# Fitting a minibinder to a clostridial ferritin family protein

A phenylalanine in the N-terminal loop marked this site on a ferritin family protein from Clostridia. Around it lay a leucine from the same loop and a helical surface mixing greasy and charged side chains. The binder, 92 residues long, met this surface with two helices.

Target sequence: MLSAFNGLDVITFAVEIEKNGKRFYEKVSDIFEDTEVKKFFLNLANEEEKHISDFEKLLKDASGNDPQETYKGEYIDYVKSLVDNHVFNTKADIDALVKNIHNKTDALDLALKFEKDSILFFTELKELVAPHNLGIIDNLISQERNHIRLLAQMK

Starting binder: RRELREEIRDLRIEMLRIQMEIMDMEEKGEEIEGEDAEELVELIRQAKKKLYGDLDKMSDEEIRQLIREVRRLLRRMRRIIRRAERRARRRQ

Predicted starting complex, target first:
Amino acid sequence: MLSAFNGLDVITFAVEIEKNGKRFYEKVSDIFEDTEVKKFFLNLANEEEKHISDFEKLLKDASGNDPQETYKGEYIDYVKSLVDNHVFNTKADIDALVKNIHNKTDALDLALKFEKDSILFFTELKELVAPHNLGIIDNLISQERNHIRLLAQMK
Amino acid sequence: RRELREEIRDLRIEMLRIQMEIMDMEEKGEEIEGEDAEELVELIRQAKKKLYGDLDKMSDEEIRQLIREVRRLLRRMRRIIRRAERRARRRQ
């Protein structure tokens, strides 16, 4: 079936989203001269790198399991919609988005959208992973919630 | 070995972009049908089997060979998709 995703596909989308987020935070840190603002965004970029590693563990575990569940119909259409509407989806042009950042508020607004979109998407990933991997995703969601707090405080 | 893993990640994303493009074509009524669709299904299956295999059990040279094979599969998929897109544009 050409129009179907499996769990590996959805986790791979998560990896790409995190790579875009890391790149975004790295580029945003380069915009600002204030050393503490640069450190703040670089720390977020480093945390996104750790998330990439966590998702790769999930990929390895899912790949080692027997038959891949293929998701079709309304649920996979919903998941595709979450990916397509994620600010840092597979088609996102991070350089173009960063060019449109003119001040700290612009950067924080886009960062908040990234974190919120990611929480929504990661929540649905919990339906696609084995129960013993739920802790990894819960921790990722917790870290994204903490990022939202930190970003809101900087506004 | 880190660089090879990055290249595998990039290829997985390319595979998914191809699948997303096929879905977008179907939403527009530009379905790929017949033997071309059957070939794409098999090519996707082969590419995914290679991309999601256990890389820890492979030497660096085996991974490099796998990357070359996947790139060949992706090029073939793109050729089929471009053919289908040209047919759709002529209908418009």
């Amino acid at each position: 079936m050409l129009s179907a995703f499996n769990g590996l596909d959805v986790i791979t989308f998560a990896v790409e989203i995190e790579k875009n987020g890391k790149r975004f935070y790295e580029k945003v840190s380069d915009i600002f001269e204030d050393t503490e603002v640069k450190k703040f965004f670089l720390n977020l970029a480093n945390e996104e790198e750790k998330h990439i590693s966590d998702f790769e563990k999930l990929l390895k575990d899912a790949s080692g399991n027997d038959p891949q569940e293929t998701y079709k119909g309304e649920y996979i259409d919903y998941v595709k919609s979450l990916v397509d509407n994620h600010v840092f989806n597979t088609k996102a042009d991070i350089d173009a988005l960063v060019k449109n950042i003119h001040n700290k508020t612009d950067a924080l607004d886009l960062a908040l959208k990234f974190e919120k979109d990611s929480i929504l998407f990661f929540t649905e990933l919990k339906e696609l992973v084995a129960p013993h991997n739920l802790g990894i995703i819960d921790n990722l969601i917790s870290q994204e919630r903490n990022h939202i707090r930190l970003l809101a405080q900087m506004k | 070995r880190r660089e090879l893993r990055e290249e595998i990640r990039d290829l997985r994303i390319e595979m998914l972009r191809i699948q997303m493009e096929i879905m977008d074509m179907e939403e527009k009524g530009e379905e790929i049908e017949g033997e071309d669709a059957e070939e794409l299904v098999e090519l996707i299956r082969q590419a995914k089997k290679k991309l999601y295999g256990d890389l820890d059990k492979m030497s660096d040279e085996e991974i490099r060979q796998l990357i070359r094979e996947v790139r060949r599969l992706l090029r073939r998929m793109r050729r089929i998709i471009r053919r289908a897109e040209r047919r759709a544009r002529r209908r418009q």

All structures and changes in binding described here were predicted, and none was measured. Each mutant was made from the best design so far, called the parent, and compared with it. Mutations were always in the binder.

## The loops and the edges of the site

The first mutant had glutamine in place of Arg17 and alanine in place of Met23, and its predicted affinity rose. Arg17 had formed a salt bridge with the target's Glu16 and a hydrogen bond to its Thr90 backbone, whereas glutamine simply rested against Thr90. Met23 had covered target residues Ser3, Ala4, Phe5 and Lys80, while alanine only grazed Ser3 and Lys80. These shrinking contacts did not explain the gain, and neither mutation could be credited alone. This mutant became the parent.

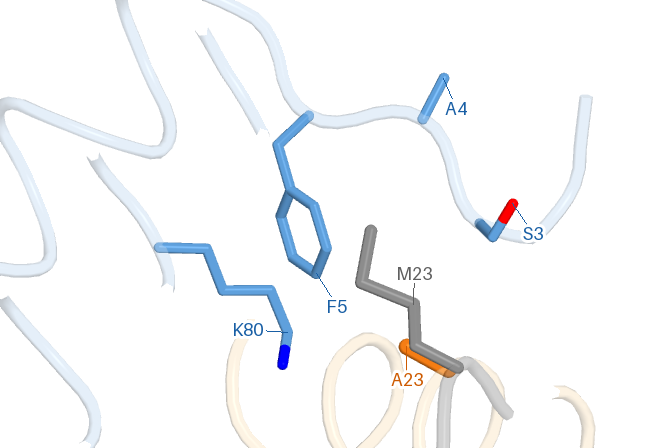
Alanine in place of Met23 near the target's Ser3, Ala4, Phe5 and Lys80, with the old side chain gray, the new one orange and target residues blue. In every panel, a dashed line is a polar contact in that particular model; the description keeps to bonds found in a majority of the models.

With phenylalanine in place of Tyr52, computed binding went down sharply. The tyrosine had touched the target's Leu8 and hydrogen-bonded to its Thr12, and the mutant could not be placed reliably. Since only a hydroxyl was removed, that hydrogen bond probably helped anchor the binder's second helix.

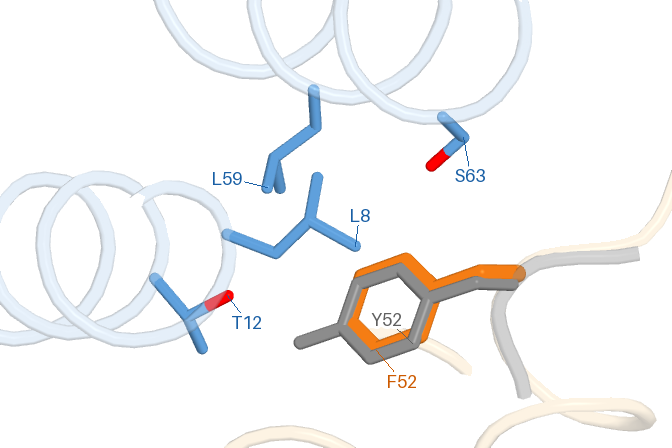
Phenylalanine in place of Tyr52, with the target's Leu8, Thr12, Leu59 and Ser63.

Phenylalanine in place of Glu26 was predicted to be very harmful. The glutamate had hydrogen-bonded to the target's Ser3, which a phenyl ring cannot do. That loss was a plausible cause, though the mutant's modelled position was too uncertain to show new contacts.

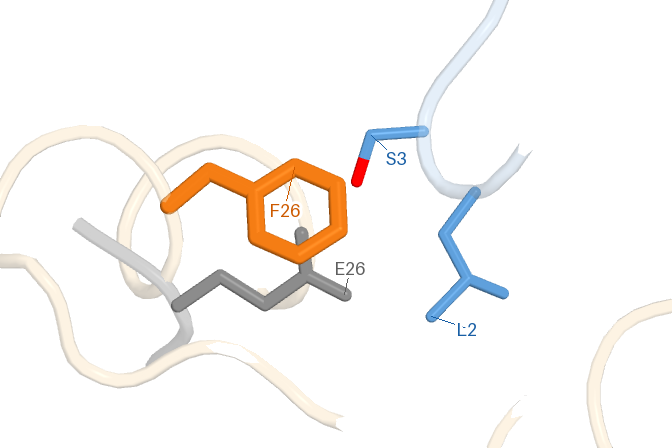
Phenylalanine in place of Glu26, beside the target's Leu2 and Ser3.

Isoleucine in place of Ala37 was expected to give a weaker binder. It made fuller contact with the target's Leu2, which alanine had only brushed. Elsewhere, however, the binder's Gln17 and Asp24 lost their respective target partners, Thr90 and Lys91. The added bulk may have shifted the binder at the expense of other contacts.

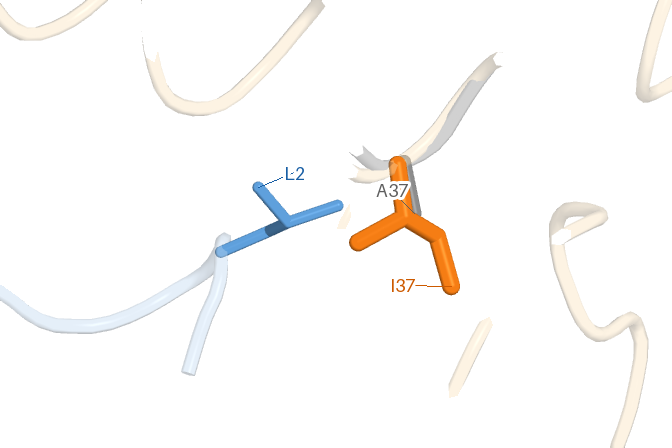
Isoleucine in place of Ala37 at the target's Leu2, with the old binder laid onto the new pose.

Histidine in place of Arg2, together with valine in place of Ala23, was predicted to destabilize the complex greatly, and no trustworthy arrangement emerged. Arg2 had made no lasting target contact, while Ala23 had sat lightly against the target's Ser3 and Lys80. Valine's branching suits a helix less well than alanine, but either mutation could have been responsible.

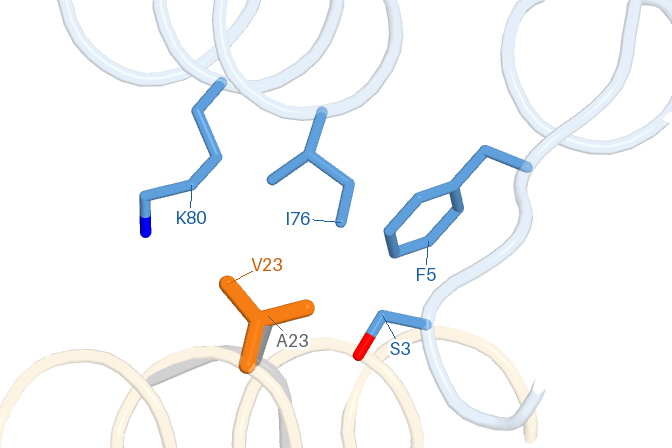
Valine in place of Ala23, with the target's Ser3, Phe5, Ile76 and Lys80.

The next mutant carried arginine in place of Gln17 and asparagine in place of Lys48. Predicted affinity fell steeply, and the binder's placement became uncertain. Gln17 had touched the target's Thr90, and Lys48 had formed a salt bridge with its Asp9. Arginine had been accommodated in the starting design, so suspicion fell on the short, uncharged asparagine.

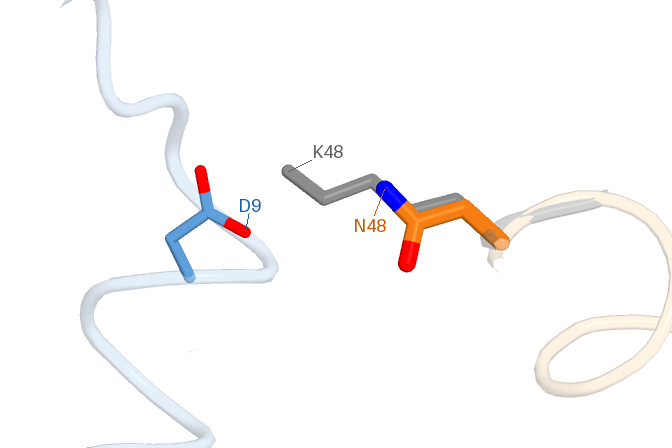
Asparagine in place of Lys48 near the target's Asp9, with the mutant laid onto the parent's pose.

## The target's first helix

Computed binding went up with methionine in place of Arg9 and alanine in place of Leu55. Arg9 had touched the target's Val15 and Ile52 and paired with its Glu56. Methionine gave up the salt bridge but lay against Val15, Glu56 and Leu59, a partly greasy patch that may suit a neutral chain. Position 55 had no persistent target contact before or after, although its contribution could not be excluded. Both mutations were carried into the new parent.

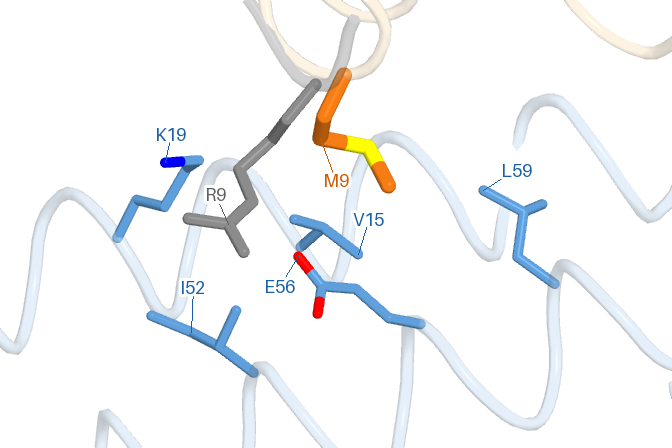
Methionine in place of Arg9, among the target's Val15, Lys19, Ile52, Glu56 and Leu59.

Threonine in place of Leu16 and lysine in place of Gln19 were together predicted to be harmful. Leucine had nestled against the target's Phe5 and Phe13, and threonine touched Asp9, Thr12 and Phe13 but missed Phe5. Lysine kept glutamine's hydrogen bond to the target's Ala4 backbone and formed a salt bridge with Asp9, while the binder's Lys48 lost its own. The new bridge thus seemed only to replace an old one, as nonpolar cover shrank.

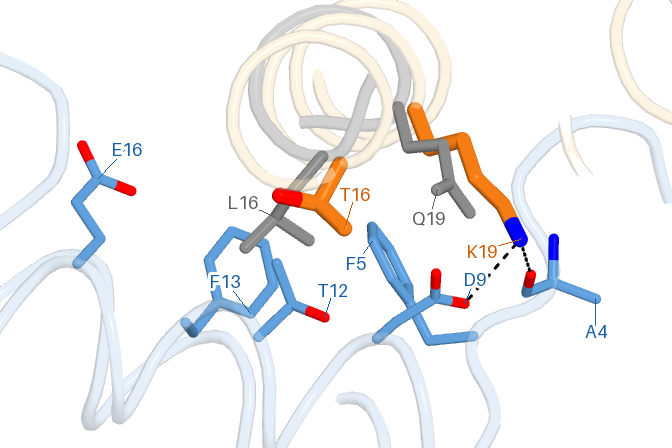
Threonine in place of Leu16 and lysine in place of Gln19, with the target's Ala4, Phe5, Asp9, Thr12 and Phe13.

Proline in place of Asp10, with leucine in place of Arg12, left predicted affinity about the same. Proline dropped aspartate's salt bridge with the target's Lys19, while leucine settled against the target's Thr12, which arginine had only skimmed. The binder's Tyr52 and Gln19 gained backbone hydrogen bonds to the target, and its Met9 lost contacts. Gains and losses may have cancelled, and the parent was kept.

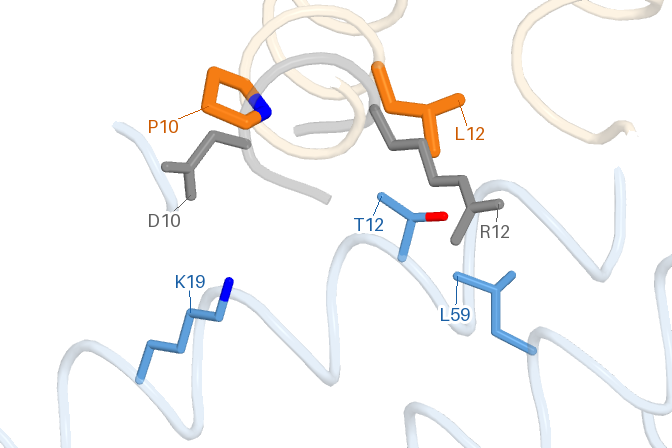
Proline in place of Asp10 and leucine in place of Arg12, near the target's Thr12, Lys19 and Leu59.

With histidine in place of Met9, the design was expected to be a much stronger binder. Methionine had reached toward the target's Val15, Glu56 and Leu59. Histidine lay against Val15, Glu16 and Lys19 and hydrogen-bonded to Glu16, while the binder's Arg12 and Ile13 closed on the target's Thr12. A compact ring offering both a flat face and a hydrogen bond donor apparently suited this mixed surface. This mutant became the parent.

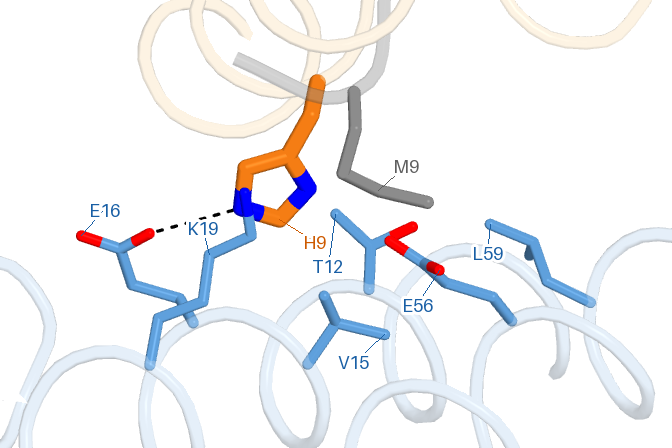
Histidine in place of Met9, with the target's Val15, Glu16, Lys19, Glu56 and Leu59.

## The N-terminal loop and the aromatic patch

Asparagine in place of Glu26 lowered predicted affinity. The hydrogen bond to the target's Ser3 disappeared, as did the contacts of the binder's Gln19 and Ile44 with the target's Leu2. Considered alongside the earlier phenylalanine, this suggested that the position needed glutamate's reach or charge, and that polarity alone was insufficient.

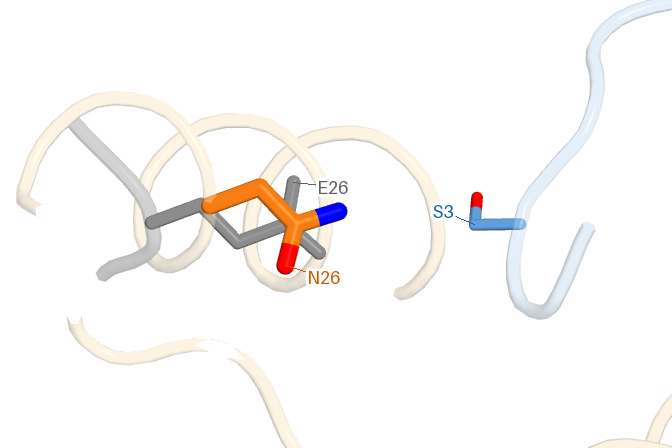
Asparagine in place of Glu26, near the target's Ser3.

Histidine in place of Leu16 and phenylalanine in place of Leu40 were predicted to destabilize the complex severely. His16 hydrogen-bonded to the target's Asp9 and still touched Phe13, but lost leucine's contacts with Phe5 and Thr12. The binder's Met20 also left both target phenylalanines. Phe40 touched the target's Leu2 just as leucine had, so disruption of the aromatic patch seemed the likelier cause.

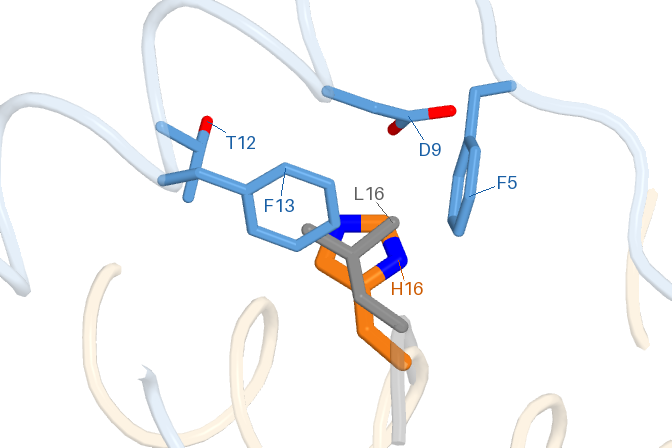
Histidine in place of Leu16, with the target's Phe5, Asp9, Thr12 and Phe13.

For tyrosine in place of Val41 combined with glycine in place of Tyr52, computed binding dropped a long way. Tyr41 kept valine's contact with the target's Leu2 and added Met1. Glycine gave up Tyr52's contacts with the target's Leu8 and Leu59 and its hydrogen bonds to Asp9 and Thr12. Given the earlier cost of removing just the hydroxyl, this loss probably dominated.

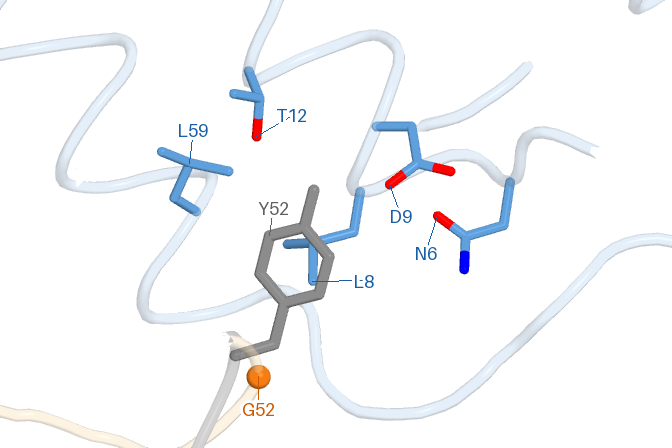
Glycine in place of Tyr52, with the target's Leu8, Asp9, Thr12 and Leu59.

Glutamine in place of Leu16 was expected to make a far weaker binder. It still touched the target's Asp9, Thr12 and Phe13, and added a hydrogen bond to the Asp9 backbone, but no longer met Phe5. Threonine and histidine had missed that ring too. This single mutation gave the clearest hint that nonpolar contact here was worth more than a new hydrogen bond.

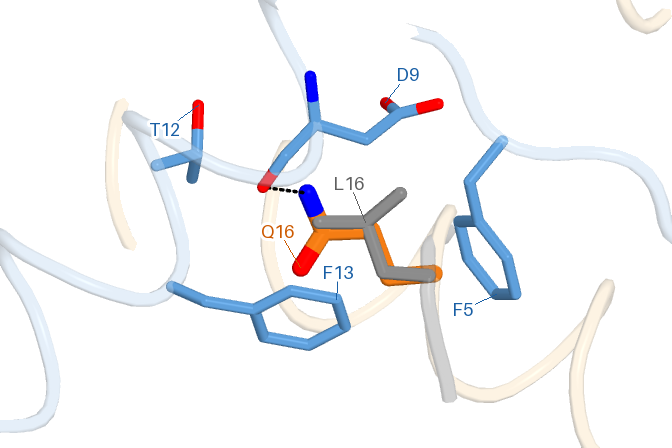
Glutamine in place of Leu16, among the target's Phe5, Asp9, Thr12 and Phe13.

Predicted affinity fell with tyrosine in place of Gln19 and valine in place of Ile44. Tyrosine kept the contact with the target's Phe5 but lacked glutamine's hydrogen bonds to the Leu2 and Ala4 backbone. The shorter valine no longer reached Leu2, and the binder's Leu16 and Met20 also lost contacts. Either mutation may have loosened the hold on the loop.

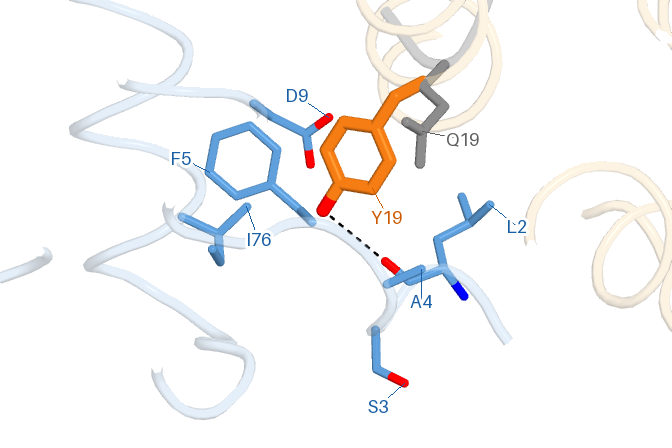
Tyrosine in place of Gln19, with the target's Leu2, Ser3, Ala4, Phe5 and Asp9.

## The charged rim

Glutamate in place of His9, with isoleucine in place of Gln17, was predicted to be highly harmful, and the complex could not be modelled with confidence. His9 had hydrogen-bonded to the target's Glu16, and Gln17 to its Thr90. Isoleucine has no polar group, and glutamate would probably repel Glu16, but the two effects were not separated.

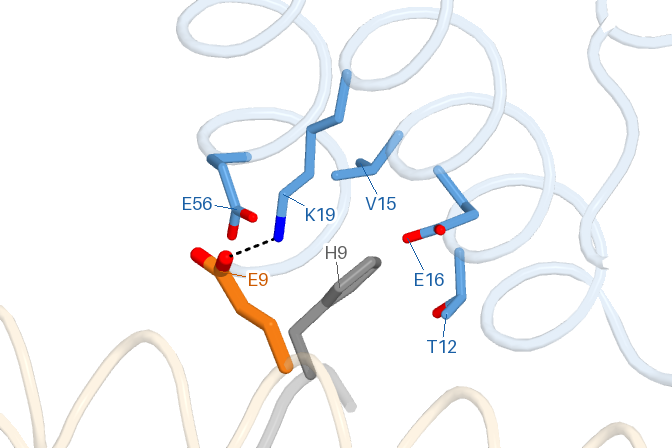
Glutamate in place of His9, with the target's Val15, Glu16, Lys19 and Glu56.

Valine in place of Ala23 and glycine in place of Lys48 sent computed binding down steeply. Valine touched the target's Lys80 as alanine had, while glycine abandoned the salt bridge to its Asp9. The binder's Leu16 also lost contact with the target's Asp9 and Thr12. Each position had now changed in two strongly disfavored mutants, but always alongside another mutation, so the blame could not be divided.

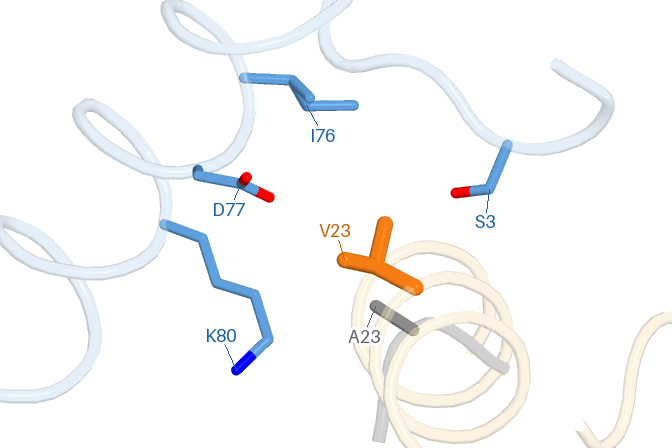
Valine in place of Ala23, near the target's Ser3, Ile76, Asp77 and Lys80.

Valine in place of Glu6, with arginine in place of Gln17, was predicted to be harmless but brought no clear gain, so the parent stayed. Position 6 only brushed the target's Lys19 either way. Arginine, like glutamine, touched and hydrogen-bonded to the target's Thr90, in its case through the backbone. This tolerance suggested that losing Lys48 had driven the earlier drop seen with arginine, and that Ala23 may have supplied the first mutant's gain.

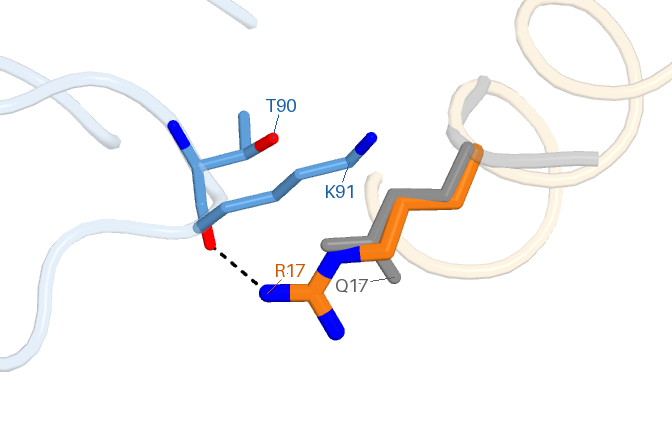
Arginine in place of Gln17, beside the target's Thr90 and Lys91.

## What the site asks of a binder

The best design carried histidine in place of Arg9, glutamine in place of Arg17, and alanine in place of both Met23 and Leu55. It was expected to be a much stronger binder than the start, and its interface was modelled with confidence.

Final binder: RRELREEIHDLRIEMLQIQMEIADMEEKGEEIEGEDAEELVELIRQAKKKLYGDADKMSDEEIRQLIREVRRLLRRMRRIIRRAERRARRRQ

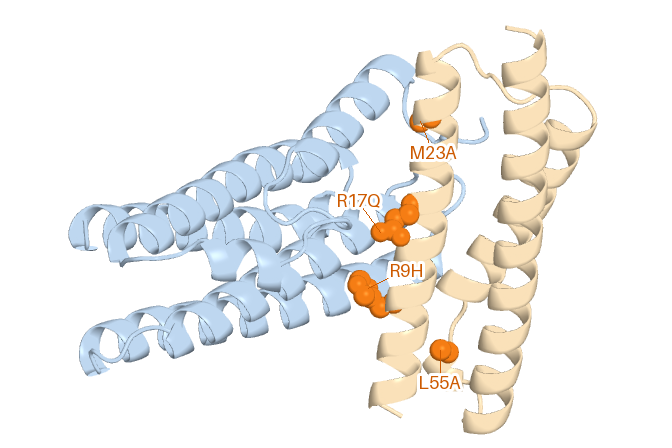
The final complex, with the target pale blue, the binder pale orange and side chains that differ from the start as orange spheres.

The predictions favored a nonpolar center, with the binder's Leu16 and Met20 covering the target's Phe5 and Phe13. The binder's Ile22, Leu40, Val41 and Ile44 gathered around the target's Leu2, where extra bulk at position 37 was unwelcome.

Around this center they favored well-placed polar groups on the binder: histidine at 9 for the target's Glu16, glutamate at 26 for its Ser3, and tyrosine at 52 for its Asp9 and Thr12. Paired mutations gave less certain support to glutamine at 19 for the loop backbone, lysine at 48 for Asp9 and alanine at 23. Position 17 accepted glutamine or arginine.

The changes to avoid, by these predictions, were polar side chains at 16, loss of the Tyr52 hydroxyl, and short or aromatic replacements for Glu26. An acid at 9, valine at 23 and removal of the charge at 48 were also suspect.